# A nanobody against VapC, worked through at the interface

The target is ribonuclease VapC from Microcella.

Target sequence: MIVVDASVLVALVSGSAEEVGRAAAALEEEPHWVVPEHTMIECVSAMRSMTLRGAMRTGRLADDVQQLVDLHLDVWPTEPLLGRVIALMQNVSAFDAAYLALAEELSAPFVTLDRRLASVPGIRCTVRVPGADDLSPSPRR

Starting nanobody, the first baseline: QVQLVESGGGLVQAGGSLRLSCAASGFTVDDYNIYWYRQAPGKEREWVAAIEDYDGETEYADSVKGRFTISRDNAKNTVYLQMNSLKPEDTAVYYCYVRISRVYWGQGTQVTVSA

Folding the sequences together gives this model.
């Protein structure tokens, strides 16, 4: 199982062919996609923002939202995670903290397009980001 | 069970041609958008070509336009990538891809273009 960020889902459904490829490569062949409760609305909000800035055709929104529904995501309650969310919020948004807390609870990788989430202090989960070779840290001396 | 199997890769001289095949099972190739991607060592997987579901409209990355052609044979449930005028920068593992409710990649087929 993997915890999947809204940014990955939006790229997969509504992204350019390049964005689709990056998102899909990070998902690998894992069939069990888990998300916190807020994820569907977060995706819809991001898709709306894409139409407003011309990154997505206006006529696609309803069809793309239906594709999100057809993913049949495994949605987990956020309330049990709120203590950990509050602890993580010092370094990330509450939305991002919910994904990290869920990934920690499930001992599952968190898949995101946001490279900054891989280096959040004190996280207890593996963070997977597309283009791992591009994200390889320089050797420290 | 959804499966994609690429074949037709190999070693070819610059200026040569190859035809890649993506044999599909568990779904019908004209029901979904099918994509070709490629990945060179140390690089991100990049889009090459796409064929749309019902009407079969095709799209290409700028780097391959006029050299590569994506097509499908619905009777064989197979998608093809005809690669002409190959260059050393086309050297990569080539993957076919579909999304139904989940993402599916083939295992990849290696294409090596020698100078």
């Amino acid at each position: 199982m993997i915890v999947v960020d809204a940014s990955v889902l939006v790229a997969l459904v509504s992204g350019s062919a390049e964005e689709v490829g990056r998102a899909a490569a990070a998902l690998e062949e894992e069939p069990h996609w888990v998300v916190p409760e807020h994820t569907m609305i977060e995706c819809v909000s991001a898709m709306r923002s894409m139409t407003l800035r011309g990154a997505m055709r206006t006529g696609r929104l309803a069809d793309d939202v239906q594709q999100l529904v057809d993913l049949h995501l495994d949605v987990w309650p956020t309330e049990p995670l709120l203590g950990r969310v509050i602890a993580l919020m010092q370094n990330v948004s509450a939305f991002d903290a919910a994904y990290l807390a869920l990934a920690e609870e499930l001992s599952a990788p968190f898949v995101t397009l946001d490279r900054r989430l891989a280096s959040v202090p004190g996280i207890r989960c593996t963070v997977r980001v597309p283009g791992a070779d591009d994200l390889s840290p320089s050797p420290r001396r | 069970q959804v499966q994609l199997v690429e074949s037709g890769g190999g070693l070819v001289q610059a200026g040569g041609s190859l035809r890649l095949s993506c044999a599909a099972s568990g779904f019908t190739v004209d029901d979904y958008n099918i994509y070709w991607y490629r990945q060179a060592p140390g690089k991100e997987r990049e889009w090459v070509a796409a064929i749309e579901d019902y009407d079969g409209e095709t799209e290409y990355a700028d780097s391959v336009k006029g050299r590569f052609t994506i097509s499908r044979d619905n009777a064989k449930n197979t998608v093809y990538l005809q690669m002409n005028s190959l260059k050393p920068e086309d050297t990569a593992v080539y993957y076919c891809y579909v999304r139904i409710s989940r993402v599916y990649w083939g295992q990849g087929t290696q294409v090596t273009v020698s100078a």

Every structure and outcome below is computed by a prediction model, not measured, and real binding may differ. Residues are numbered sequentially along each chain.

## CDR3 against the target's hydrophobic surface

Would the variant with isoleucine in place of both Tyr97 and Val103 be predicted to bind the target less well than the baseline? In the baseline, Tyr97 packs on the target's Val20 and Ala24, while Val103 packs on its Leu12, Ala24, Leu27 and Trp33.

Yes, far less well, by prediction, so the baseline stays. The model finds no placement it trusts for either isoleucine, leaving no new contacts to read. Losing the aromatic ring at 97 may matter, but this step cannot separate the two replacements.

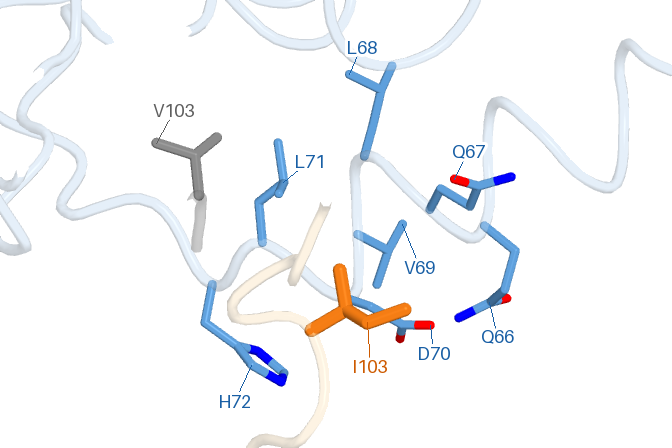
Isoleucine (orange) in place of Val103 (gray), laid onto the earlier design's pose, with target residues including Gln67, Leu71 and His72 in blue. Each close-up shows one of several predicted models, with close polar atoms joined by dashes; the text goes by what most predictions agree on, which may be fewer bonds.

Determine whether predicted binding rises after leucine replaces Arg99. This CDR3 arginine packs on the target's Leu12 and hydrogen-bonds to its Gln67.

It rises, and by a large margin; leucine is carried forward. Leu99 packs on the target's Leu12, Val13 and Leu71. A nonpolar side chain probably suits these nonpolar neighbors better than a charged one. Elsewhere, the binder's Glu52 gains a salt bridge with the target's Arg57, while Val103 no longer reaches Leu27.

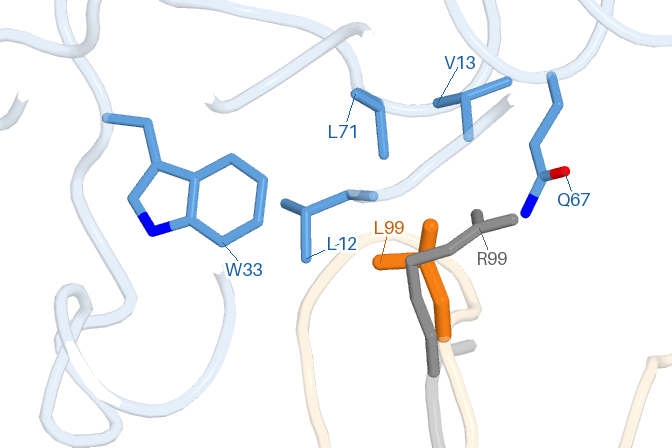
Leucine in place of Arg99, with the target's Leu12, Val13, Trp33, Gln67 and Leu71.

True or false: with proline in place of Val103, the binder is no longer predicted to bind the target as well as the baseline. Val103 now packs on the target's Leu12, Ala24 and Trp33.

False; the prediction is about level, and the baseline keeps its valine. Pro103 packs on the same three target residues. Both side chains are small and nonpolar, which probably explains why the exchange costs so little.

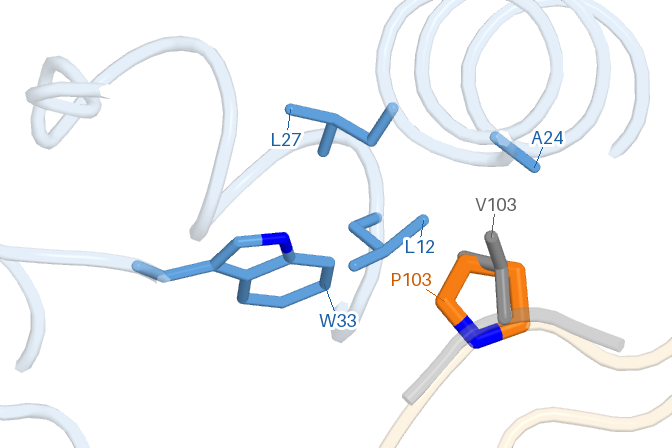
Proline in place of Val103, with the target's Leu12, Ala24, Leu27 and Trp33.

## The CDR3 tip and its neighbors

Would the variant with asparagine in place of Arg102 be predicted to bind better or worse than the baseline? Arg102 hydrogen-bonds to the backbone of the target's Pro31 and Leu71, and packs on Pro31 and Trp33.

Better, by prediction, and asparagine joins the baseline. Asn102 keeps the bond to the backbone of Pro31 and the packing on Trp33. Nearby, the backbone of the binder's Ile100 now bonds to the target's Gln67, and Ser101 pairs backbone to backbone with His72 and packs on it. A smaller, uncharged polar side chain seems to fit here while still making its hydrogen bond.

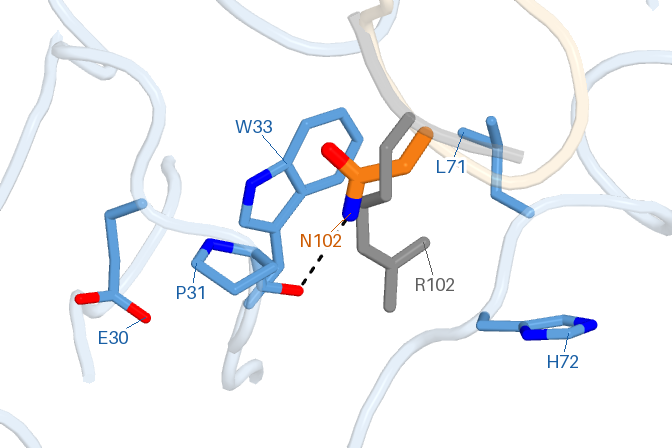
Asparagine in place of Arg102, with the target's Glu30, Pro31, Trp33, Leu71 and His72.

Does putting histidine in place of Leu99 and threonine in place of Ser101 leave the predicted affinity intact? Leu99 packs on the target's Leu12, Val13, Gln67 and Leu71; Ser101 has its backbone bond to His72 and packs on it.

No, predicted affinity drops sharply, and neither replacement is kept. The model offers no reliable position for either new residue. Histidine is more polar than leucine and may suit the nonpolar surroundings of 99 poorly, though threonine's share in the loss is unknown.

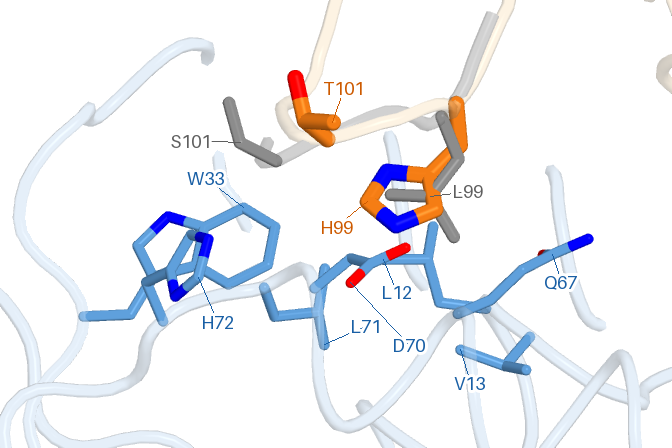
Histidine in place of Leu99 and threonine in place of Ser101, with target residues including Leu12, Val13, Leu71 and His72.

Hypothetically, would glutamine in place of Ser101 make this binder worse at binding the target, or better? Serine's contacts are the backbone bond to the target's His72 and packing on that same residue.

Neither, by prediction; the two are about equal, and serine stays in the baseline. Gln101 keeps both contacts with His72, and Asn102 additionally packs on the target's Pro31. Since the hydrogen bond runs through the backbone, it probably depends little on the side chain.

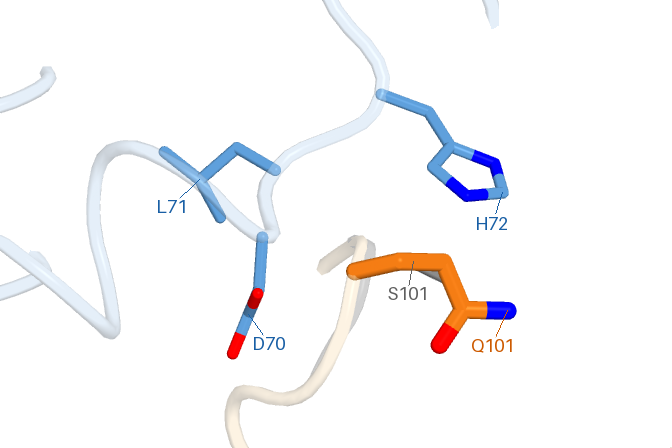
Glutamine in place of Ser101, with the target's Asp70, Leu71 and His72.

Would the variant with valine in place of Tyr97 and glycine in place of Leu99 be predicted to bind less well than the baseline? Tyr97 packs on the target's Val20 and Ala24, and Leu99 on its Leu12, Val13, Gln67 and Leu71.

Yes, much less well, by prediction, and the baseline is unchanged. Neither new residue gets a dependable placement. Glycine has no side chain to fill leucine's place, and valine lacks tyrosine's ring; either loss, or both, could be responsible.

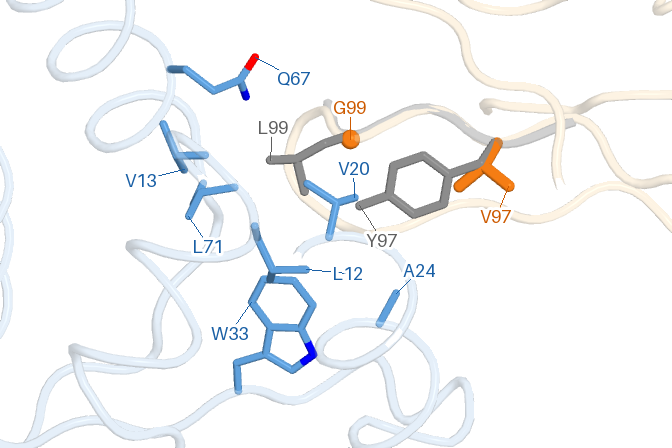
Glycine in place of Leu99 and valine in place of Tyr97, laid onto the earlier design's pose, with target residues including Leu12, Val20, Ala24 and Leu71.

Determine whether predicted binding rises after methionine replaces Asn102. The asparagine hydrogen-bonds to the backbone of the target's Pro31 and packs on Trp33.

It falls, and steeply, so asparagine remains. Met102 packs on the target's Glu29, Pro31 and Trp33, which is more packing than before, but the hydrogen bond is gone. Methionine's nonpolar side chain cannot replace it, a likely part of the loss. The neighboring backbone bonds to Gln67 and His72 disappear too.

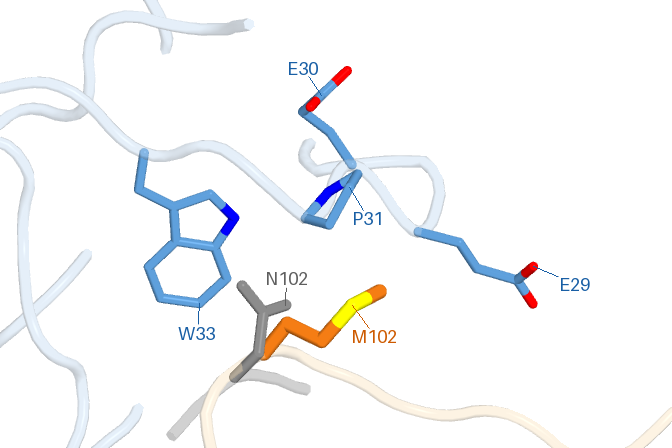
Methionine in place of Asn102, with the target's Glu29, Glu30, Pro31 and Trp33.

True or false: with phenylalanine in place of Ser101, the binder is no longer predicted to bind as well as the baseline. Ser101 still pairs with the target's His72 through its backbone and packs on it.

False; it is predicted to bind about as well, and the baseline keeps serine. Phe101 preserves both contacts. A large aromatic side chain appears to be tolerated here, without adding a contact that would favor it.

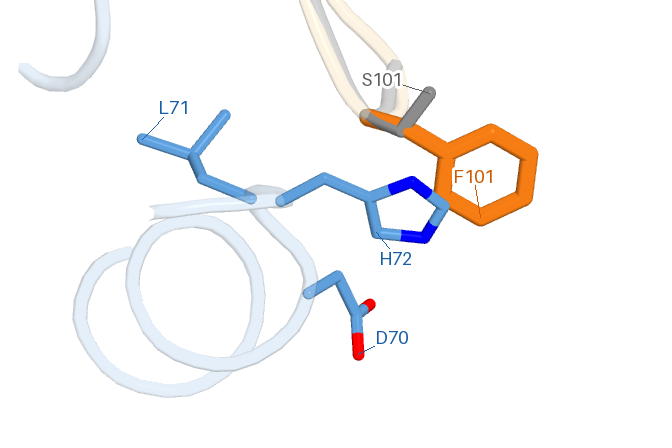
Phenylalanine in place of Ser101, with the target's Asp70, Leu71 and His72.

## CDR1 and the helix around Ala17

Would the variant with phenylalanine in place of Tyr35 and lysine in place of Ser101 be predicted to bind better or worse than the baseline? Tyr35, in CDR1, packs on the target's Ala17; Ser101 makes its usual two contacts with His72.

Far worse, by prediction, and both replacements are dropped. Phe35 still packs on Ala17. Lys101 keeps the backbone bond to His72 but loses the packing, and Ile100 loses its backbone bond to Gln67. The visible losses lie around the lysine, whose charge may be unwelcome, but the pair is not separated here.

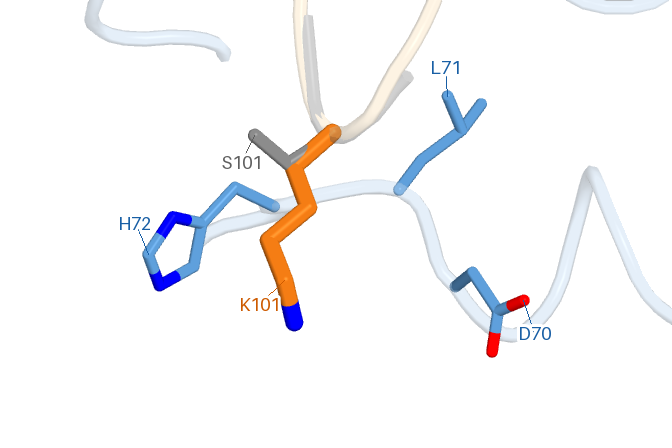
Lysine in place of Ser101, with the target's Asp70, Leu71 and His72.

Does methionine in place of Tyr35 leave the predicted affinity of the binder intact? The tyrosine's one target contact is its packing on Ala17.

No, predicted affinity drops a long way, and tyrosine stays. Met35 also packs on Ala17, so the local contact does not explain the fall. Ser101 loses both its contacts with the target's His72, and the missing aromatic ring at 35 may contribute.

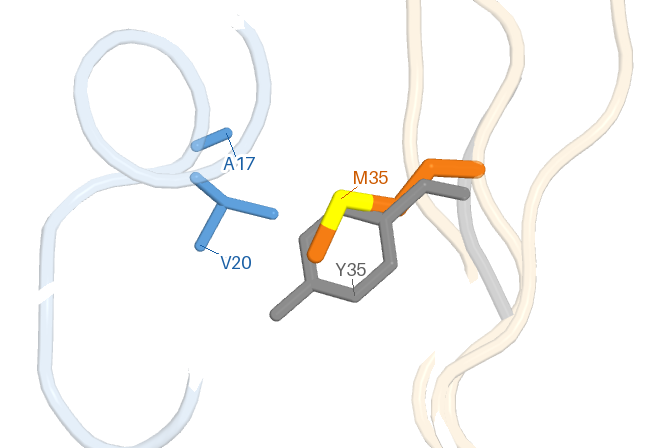
Methionine in place of Tyr35, with the target's Ala17 and Val20.

Hypothetically, would asparagine in place of Tyr35 and aspartate in place of Leu99 make this binder worse at binding the target, or better? Tyr35 packs on the target's Ala17, and Leu99 on its Leu12, Val13, Gln67 and Leu71.

Much worse, by prediction; the baseline stands. No trustworthy pose emerges for either residue. A negative charge among the nonpolar residues around 99 is a plausible cause, but asparagine also removes the ring at 35, and the step does not divide the blame.

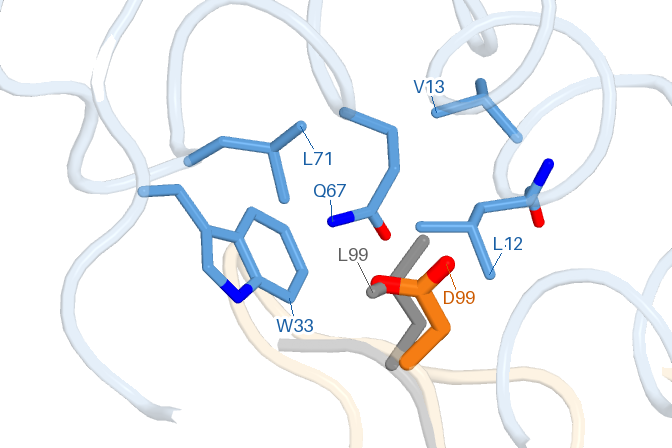
Aspartate in place of Leu99, laid onto the earlier design's pose, with the target's Leu12, Val13, Trp33, Gln67 and Leu71.

Would the variant with glutamine in place of Tyr97 be predicted to bind less well than the baseline? Tyr97 packs on the target's Val20 and Ala24.

Yes, far less well, by prediction, and tyrosine is retained. Gln97 makes only faint contact with Ala24 and none with Val20. With a single replacement, the loss belongs to this position: a polar chain without a ring is probably a poor partner for these small nonpolar residues.

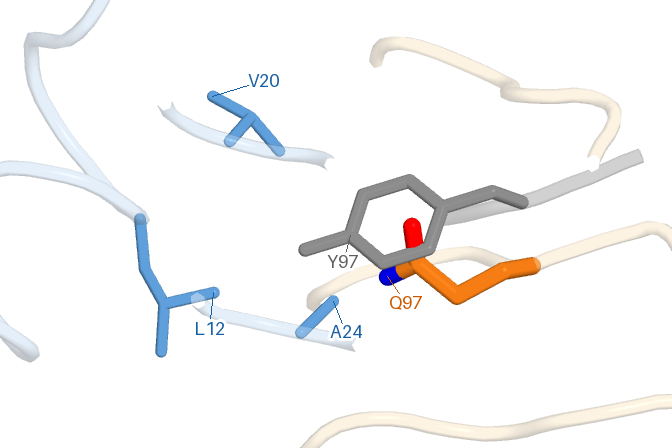
Glutamine in place of Tyr97, with the target's Leu12, Val20 and Ala24.

Determine whether predicted binding rises after phenylalanine replaces Tyr35 and tyrosine replaces Glu52. Tyr35 packs on the target's Ala17; Glu52, in CDR2, holds no steady contact with the target at this stage.

It rises, and both replacements enter the baseline. Phe35 packs on the target's Val20 as well as Ala17, a reasonable match for a nonpolar ring, though Tyr97 gives up its packing on Ala24. Tyr52 has no steady target contact, so its contribution is unclear, and the gain cannot be assigned to either replacement alone.

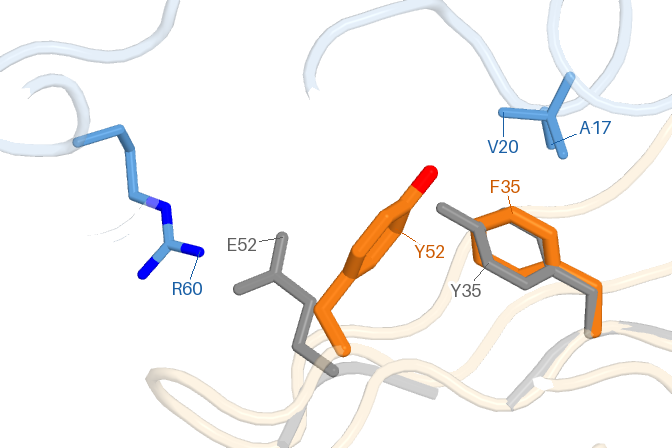
Phenylalanine in place of Tyr35 and tyrosine in place of Glu52, with the target's Ala17, Val20 and Arg60.

## Positions 102 and 101 in the new setting

True or false: with histidine in place of Asn102, the binder is no longer predicted to bind as well as the baseline. Asn102 hydrogen-bonds to the backbone of the target's Pro31 and packs on Trp33.

True; it is predicted to bind less well, and asparagine stays. His102 packs on Pro31 and Trp33 but makes no hydrogen bond to the target, and Ser101 loses its contacts with His72. The bulkier ring probably fits less well than asparagine.

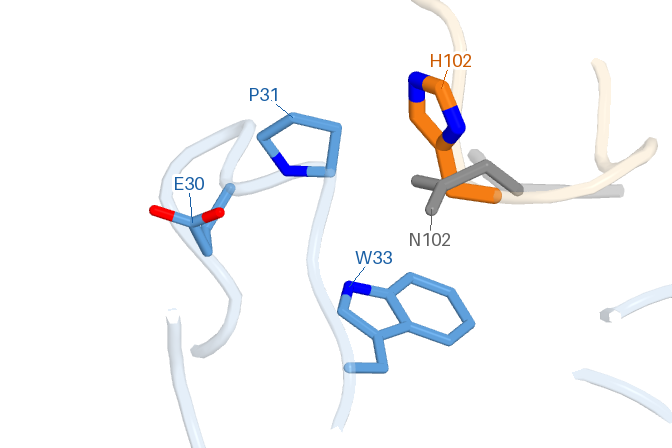
Histidine in place of Asn102, with the target's Glu30, Pro31 and Trp33.

Would the variant with tryptophan in place of Ser101 be predicted to bind better or worse than the baseline? Ser101 bonds backbone to backbone with the target's His72 and packs on it.

Neither; the prediction is about the same, and serine is kept. Trp101 holds both contacts, and Asn102 also packs on Pro31. Even this large side chain appears to leave the backbone pairing undisturbed.

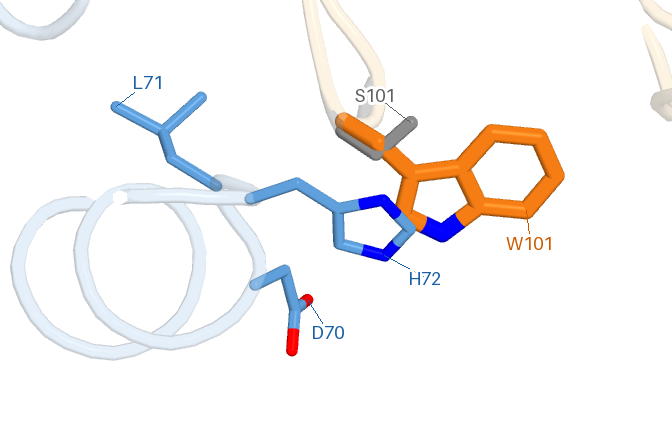
Tryptophan in place of Ser101, with the target's Asp70, Leu71 and His72.

## The interface as a whole

The best design overall is the baseline carrying Phe35, Tyr52, Leu99 and Asn102, predicted to bind far better than the starting nanobody.

Final sequence: QVQLVESGGGLVQAGGSLRLSCAASGFTVDDYNIFWYRQAPGKEREWVAAIYDYDGETEYADSVKGRFTISRDNAKNTVYLQMNSLKPEDTAVYYCYVLISNVYWGQGTQVTVSA

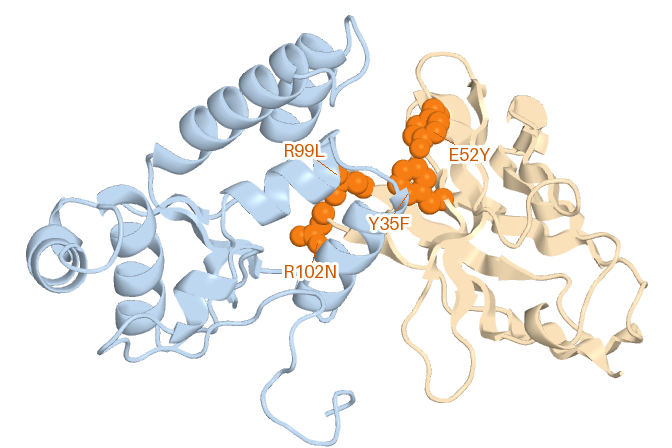
The whole final complex, with the target in pale blue, the binder in pale orange, and the side chains that differ from the start as orange spheres.

What does this target want from a binder? The predictions favor a nonpolar side chain at 99, where leucine meets the target's Leu12, Val13 and Leu71. Arginine is weaker there, and histidine, glycine and aspartate appear only in failing pairs. Position 97 favors tyrosine against Val20: glutamine fails alone, while isoleucine and valine fail in company. At 103, a small nonpolar residue serves, valine or proline alike.

Position 102 favors asparagine, which bonds to the backbone of Pro31 and packs on Trp33; arginine, methionine and histidine all do less well. Position 101 works mainly through its backbone bond to His72, so serine, glutamine, phenylalanine and tryptophan are nearly interchangeable. Lysine is best avoided there: its partner in the failing pair, Phe35, also sits in the best design, which points suspicion at the lysine without proving it.

Position 35 favors an aromatic ring near Ala17 and Val20. Methionine fails alone, but phenylalanine's advantage over tyrosine is untested apart from Tyr52. In CDR2, Asp53 forms a salt bridge with the target's Arg60 and Tyr54 hydrogen-bonds to Arg57; neither has been varied, so keeping them is a cautious choice, not a tested rule.